# Fitting a minibinder to a zinc-dependent peptidase

The surface covered by this binder included the side of a helix, a loop bearing proline, valine and phenylalanine, a short strand and a nearby group of histidines. It belonged to a zinc-dependent peptidase from the Bacteroidota/Chlorobiota group, possibly one domain of a larger protein. All structures and binding effects described here, however plausible, were computed and not measured.

Target sequence: MFKAFFNKKPEKAKLEIELLGFHDSLFFKRLKEDMEKRLPISVEEFESLYDIEDAFNEQRQQYYTPDILKHLHDQNNGNSVYRMAILNVDIFNPVFKYLYGEAQLNGRISVVSLFRLHEELYTGQADSALLFQRALKEVYHEFGHNLGLIHCLDWDCVMHTSTSVEEIDIKGGFYCSNCFRQIKIS

Starting sequence of the 69-residue minibinder: MKSLREKIKERTKIEIEIFGLPSLKDLQEQIYFMFEMYAKSKGSELTDEKKDEIDEIVEEVVEEYKKEQ

Predicted structure:
């Protein structure tokens, strides 16, 4: 009876990450560790029955992000849970011929594609450390949109726009002071 | 070849389909967000005149959506 009036303090906001169409426990572990160190969030892996091939477009040989976003939205009834899909396939939407990622502004849902972050796409030389650094920046960038951040003009800020992996590589790896001050994690 | 107006209409319909119909203002802000990115990718900025055009297009799509319900 009296327990109903003394609710627990709100737990940390939760980010559930789904690796769609591939499995990489070391990649997820490193991502979780970095994010939980720098943000007051809990990062957990999520797994669903969604088949990424349902988003495939045969003519483009790419995957349609609105279908992936709808999957994440339809599965996410947990009011205070953020959800991100990370893909190892190439994506597009009606506006862009390809993307590194897409996110709902002030929302709960985001997508990141590793496909164009792989160094071997450009030089033929695989570089897993560079892939992880690029992925981490793109993850923070898209999550920042969920947290209400728009693009930033500061090159030392991860919210700076990037149109190439070279631009991802030179920009900062986390939110600048102004952007960080504006985030709201709920 | 899709015009910018058609791209805006299509994206607005998709936004409603995925996330449902929010307030008109919230929907307009989501569409601004997408098309600010598009303008920057072309080396430009989203003008106030274009924002006004987006407002009209988004409202038109919302009205059409409500008639179909």
């Amino acid at each position: 009876m009296f327990k109903a009036f003394f609710n627990k303090k709100p737990e940390k906001a939760k980010l559930e990450i789904e690796l769609l169409g591939f499995h990489d426990s070391l990649f997820f572990k490193r991502l979780k560790e970095d994010m939980e160190k720098r943000l007051p969030i809990s990062v957990e892996e999520f797994e669903s029955l969604y088949d990424i091939e349902d988003a495939f477009n045969e003519q483009r040989q790419q995957y349609y992000t609105p279908d992936i976003l709808k999957h994440l939205h339809d599965q996410n009834n947990g009011n205070s849970v953020y959800r991100m899909a990370i893909l190892n396939v190439d994506i597009f939407n009606p506006v862009f011929k390809y993307l590194y990622g897409e996110a709902q502004l002030n929302g709960r849902i985001s997508v990141v594609s590793l496909f164009r972050l792989h160094e071997e796409l450009y030089t033929g030389q695989a570089d897993s450390a560079l892939l992880f650094q690029r992925a981490l920046k793109e993850v923070y960038h898209e999550f920042g949109h969920n947290l209400g951040l728009i693009h930033c003009l500061d090159w030392d800020c991860v919210m700076h726009t990037s149109t190439s992996v070279e631009e991802i590589d030179i920009k900062g790896g986390f939110y600048c002071s102004n952007c960080f001050r504006q985030i709201k994690i709920s | 070849m899709k015009s910018l107006r058609e791209k805006i209409k299509e994206r607005t319909k998709i936004e409603i389909e995925i996330f449902g119909l929010p307030s008109l203002k919230d929907l307009q802000e989501q569409i601004y967000f997408m098309f600010e990115m598009y303008a920057k990718s072309k080396g430009s900025e989203l003008t106030d005149e274009k924002k006004d055009e987006i407002d009209e297009i988004v409202e038109e799509v919302v009205e059409e959506y409500k008639k179909e319900q």

Two binder helices made the contacts. Helix 1 ran from the target's P94 past P66, L69 and K70 to H73, while helix 2 lay against its V95, F96, L105, H145 and H151. Below, residues numbered up to 40 are the binder's, and those from 64 upward are the target's. Each variant was built on the current lead, the best design up to that point, and compared with it.

## The target's helical patch and histidine group

With I18H, predicted binding moved sharply downward. In helix 1, I18 had packed against the target's P66, L69 and K70, with its backbone hydrogen-bonded to H73. The variant could not be placed on the target with confidence. A polar ring probably suited this largely nonpolar patch less well than a branched hydrocarbon did. The starting design remained the current lead.

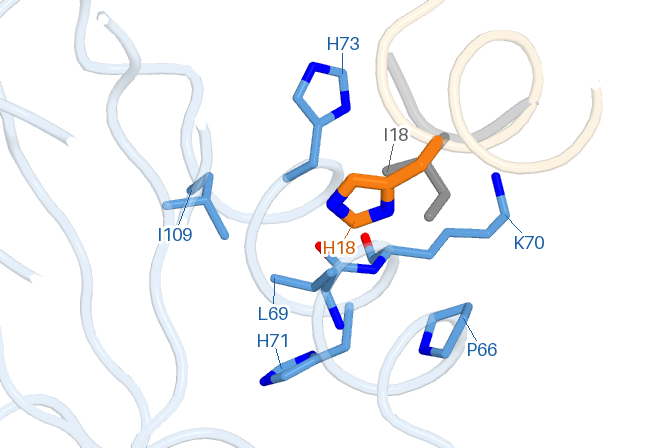
I18H laid onto the earlier pose near P66, L69, K70 and H73, with the old side chain gray, the new one orange and target residues blue. Here and below, any dashes link polar atoms that lie close in one sampled model; only those that persist from model to model count as bonds in the text.

F33Y, in helix 2, was a predicted improvement. The phenylalanine had rested on the target's L105 and H145. Tyrosine kept that packing, extended it to H151 and formed a hydrogen bond to the backbone of A103. Nearby, the binder's Q30 also bonded to the A103 backbone, and its E36 to H151. The added hydroxyl likely helped by finding a polar partner while the ring kept its seat. This variant became the current lead.

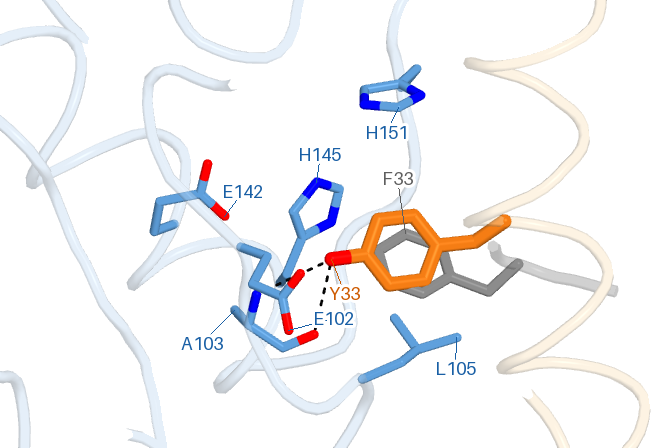
F33Y with the target's A103, L105, H145 and H151.

K7F, I14V and I18S were evaluated together, and the predicted effect was strongly unfavorable. Along helix 1, K7 had only grazed the target's P94 and V95, I14 had packed on P66 and P94, and I18 had occupied the helical patch. No reliable pose emerged. A polar residue at position 18 was again a suspect, but its effect could not be separated from the others. None of the changes was kept.

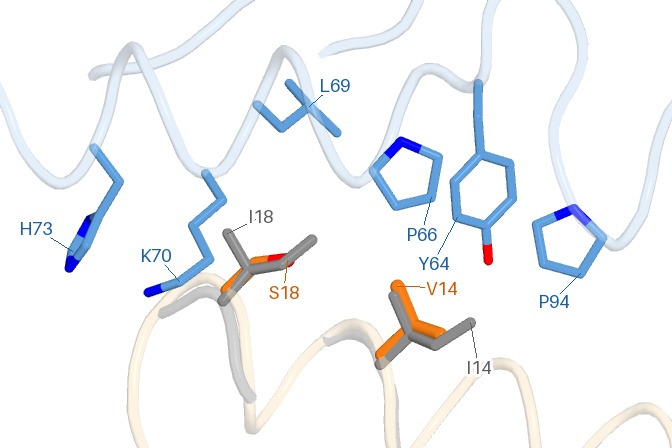
I18S and I14V laid onto the earlier pose near the target's P66, L69, K70 and P94.

## Around the target's P94–F96 loop

K7E sent predicted binding steeply down. Lysine had only brushed the target's P94 and V95, and glutamate made no lasting contact. Elsewhere, the binder's M34 gained packing on E102, while Y33 lost it on L105. These shifts hardly explained so large a drop. One possibility was that the charge reversal was unwelcome on a helix facing the target's acidic E102. The current lead kept K7.

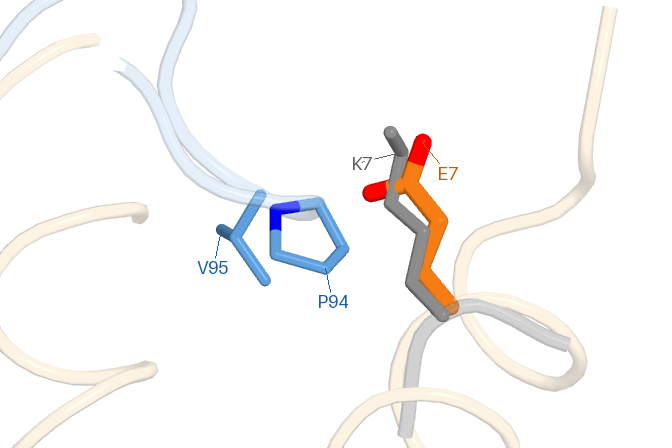
K7E beside the target's P94 and V95.

M37L, in helix 2, counted as an improvement in modelled binding. Methionine had touched the target's F96, H151 and T161, and leucine kept F96 and T161 but no longer reached H151. The binder's K7 also gained a hydrogen bond to the backbone of P94. Leucine is less flexible than methionine and sits well in helices, so it may have supplied the useful packing at a lower cost in motion. The change was carried forward.

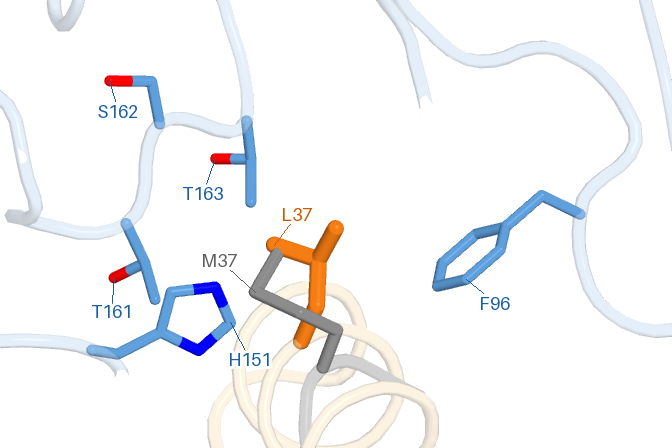
M37L with the target's F96, H151 and T161.

When F19Y was assessed for its effect on predicted binding, the call was strongly unfavorable. At the end of helix 1, F19 had packed on the target's H73, Q104 and I109. The variant had no dependable pose, so there were no new contacts to show why an added hydroxyl mattered so much in this sequence. The current lead stayed as it was.

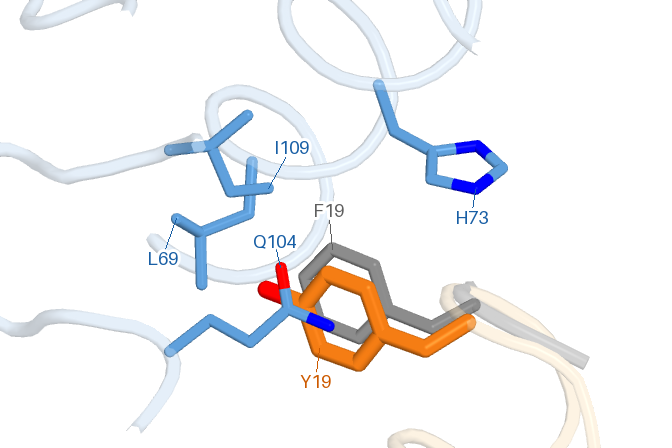
F19Y near the target's L69, H73, Q104 and I109.

For K7I, E10D and R11L together, the predicted direction was downward. K7 gave up its hydrogen bond to the target's P94 backbone, and isoleucine packed on V95 instead. The shorter D10 lost the packing that E10 had made on P94. L11 still touched V95 but could not replace arginine's salt bridge to E102. The binder's E15 also ended up near the like-charged E102, and M34 lost contact with V95 and F96. The lost polar interactions and packing probably outweighed the new nonpolar contact, and the set was dropped.

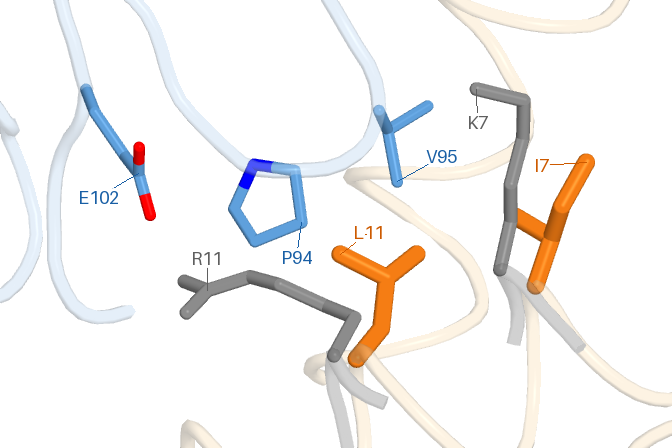
R11L and K7I with the target's P94, V95 and E102.

## Along both binder helices

R11Y, F19Y and K40Y together brought a large predicted improvement. Y11 kept the packing on the target's V95 and replaced the salt bridge to E102 with a hydrogen bond. Y19 packed on H73, Q104 and I109, just as phenylalanine had. In helix 2, K40 had touched T161 and T163 and hydrogen-bonded to T161, whereas Y40 packed on both threonines and on E167, and bonded to E167.

The gain came although the binder's K7 and E36 lost their hydrogen bonds and its E15 lay close to E102. Tyrosine can cover surface while donating a hydrogen bond to a carboxylate, which plausibly suited positions 11 and 40, but no change could be credited alone. F19Y had fared badly by itself, so its effect seemed to depend on the surrounding sequence. All three entered the current lead.

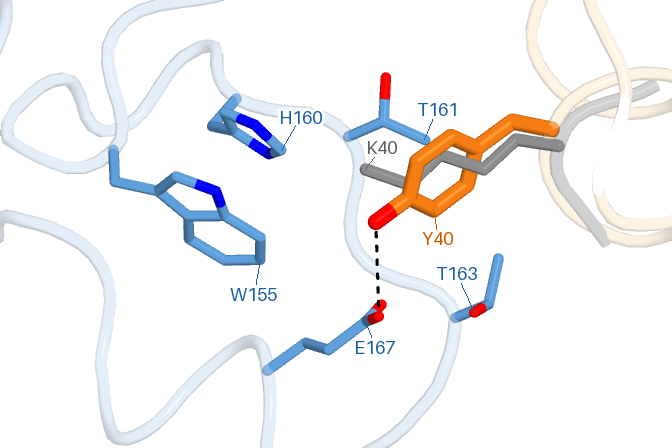
K40Y with the target's H160, T161, T163 and E167.

I14A, E15T and I18V were evaluated as a set, and the predicted effect was favorable. A14 kept contact with the target's P66 but gave up P94, where the binder's Y11 now packed, as it also did on E102. T15 had no stable contact, but it removed a negative charge from beside E102. V18 preserved the packing on P66, L69 and K70, and the backbone bond to H73, absent from the preceding lead, returned. The binder's K7 bonded to the V95 backbone, while Y19 lost I109. Smaller side chains and less repulsion may have let helix 1 settle more comfortably. This became the current lead.

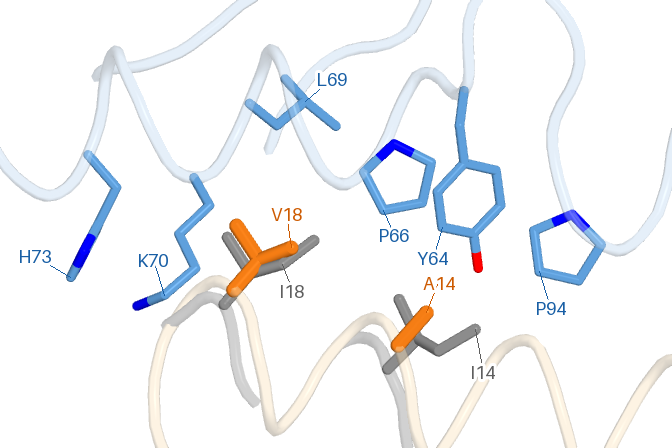
I18V and I14A with the target's P66, L69, K70, H73 and P94.

With A14W, E29F and Y33V, modelled binding fell. W14 reached beyond the target's P66 to L69, P94 and E102, but the binder's Y11 lost P94 and K7 lost its bond to V95. Position 29 only skimmed L105 before and after. V33 packed on L105, H145 and I150, giving up tyrosine's contact with H151 and its bond to the A103 backbone. Crowding by tryptophan or loss of that bond could each have been responsible, and the changes were discarded.

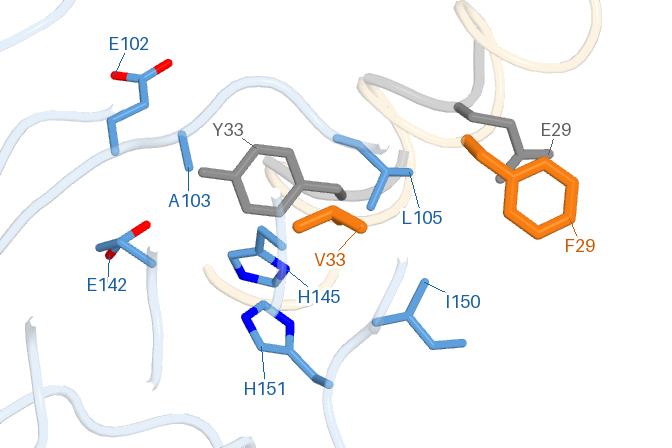
Y33V and E29F with the target's A103, L105, H145, I150 and H151.

## The binder's connecting loop and its flanking helices

P22K was a neutral change in predicted binding. Position 22 lay in the loop between the binder's helices, and neither proline nor lysine held a contact with the target, which probably explained the indifference. The current lead kept proline.

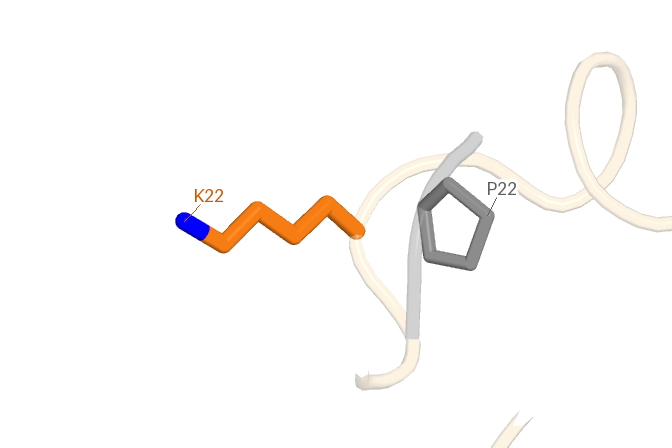
P22K, with no target residue close enough to be drawn.

The call on Y11M, Q30V and M34H was strongly unfavorable for predicted binding. Y11 had covered the target's P94, V95 and E102 and bonded to E102. Q30 had bonded to the backbone of A103 and L105, and M34 had packed on V95, F96 and E102. The variant could not be confidently positioned. It removed hydrogen-bonding groups at positions 11 and 30 and put a polar ring against a nonpolar loop, any of which might have hurt. It was not retained.

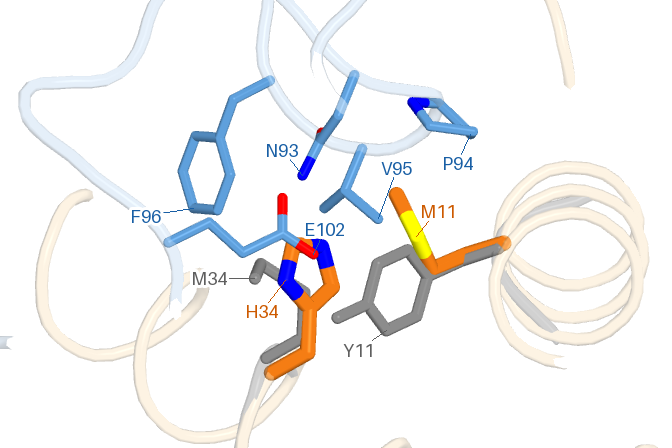
Y11M and M34H laid onto the earlier pose near the target's P94, V95, F96 and E102.

E17Y, in helix 1, moved predicted binding neither clearly up nor down. E17 had bonded through its backbone to the target's K70. Tyrosine instead packed on P66 and K70 and hydrogen-bonded to D67, while the binder's Y19 regained I109. The new contacts may simply have offset the loss of the old bond and of a negative charge near K70. The current lead was unchanged.

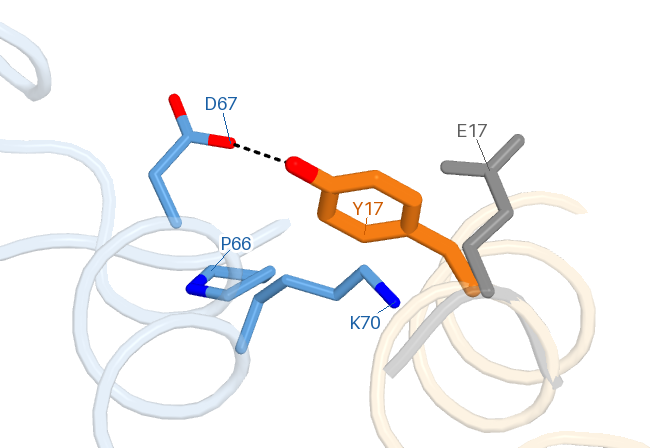
E17Y with the target's P66, D67 and K70.

Y19I, E29N and L37A were, taken together, neutral in the prediction. I19 packed on the target's H73 and Q104 as tyrosine had, N29 remained marginal to L105, and A37 still touched F96. The binder's Y33 regained L105. This suggested some tolerance of smaller side chains at positions 19 and 37, although opposing effects could have cancelled. The set was not adopted.

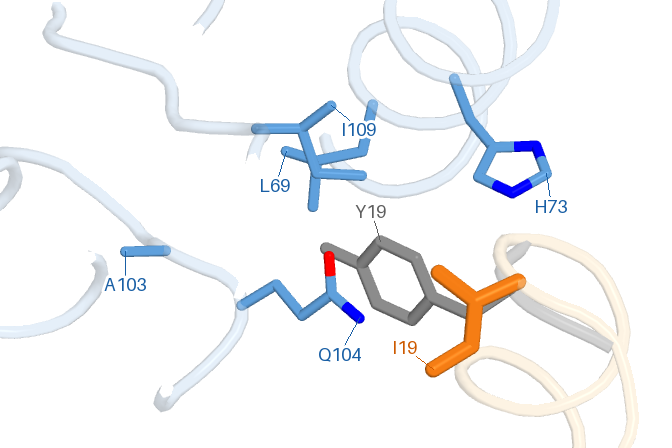
Y19I with the target's H73, Q104 and I109.

Y19F, Q30R and F35W were evaluated together, with a strongly unfavorable predicted result. F19 added the target's I109 to its contacts with H73 and Q104, and W35 packed on V95 as F35 had. R30 kept glutamine's bond to the A103 backbone but lost the one to L105. Elsewhere, the binder's Y11 gained N93 and Y33 gained L105, while K7 lost its bond to V95. The lost hydrogen bonds may have mattered, but the contacts did not fully explain the size of the drop. The current lead stood.

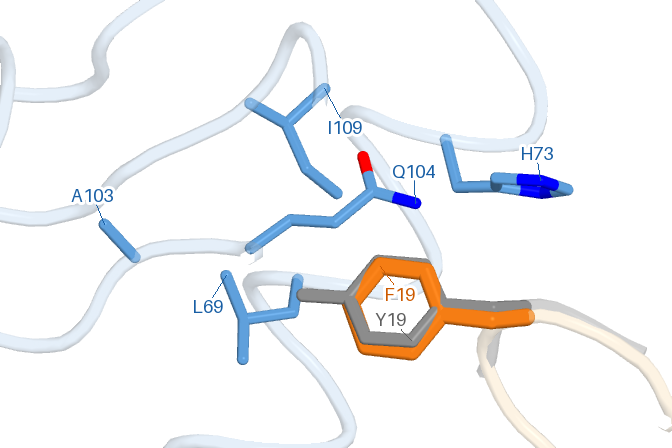
Y19F with the target's H73, Q104 and I109.

## The whole interface

The best design carried R11Y, I14A, E15T, I18V, F19Y, F33Y, M37L and K40Y. Its interface was modelled with confidence, and its predicted binding was far better than that of the starting design.

Final sequence: MKSLREKIKEYTKATIEVYGLPSLKDLQEQIYYMFELYAYSKGSELTDEKKDEIDEIVEEVVEEYKKEQ

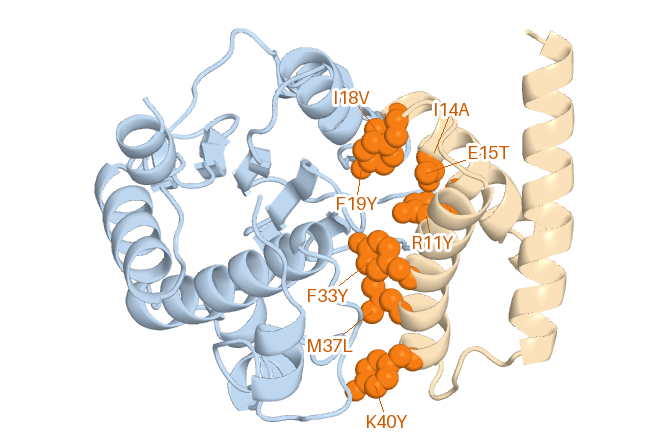
The final complex, with the target pale blue, the binder pale orange and side chains that differ from the start as orange spheres.

On helix 1, the predictions favored a branched nonpolar residue at position 18 against the target's P66, L69 and K70, and lysine at 7 beside the P94–V95 backbone. Tyrosine at 11 paired with E102, while a small residue at 14 and an uncharged one at 15 did well in combination. Position 19 accepted several bulky side chains against H73 and Q104, depending on context.

On helix 2, they favored tyrosine at 33, bonded to the target's A103 backbone, and glutamine at 30, bonded to A103 and L105. Nonpolar or aromatic residues at 34, 35, 37 and 38 covered V95 and F96, with leucine preferred over methionine at 37, and tyrosine at 40 reached E167. Changes at 17 and 22 offered no predicted gain. The things to avoid were a polar side chain at 18, a negative charge at 7, and combinations that gave up hydrogen bonds from 11, 30 or 33, even where they added packing.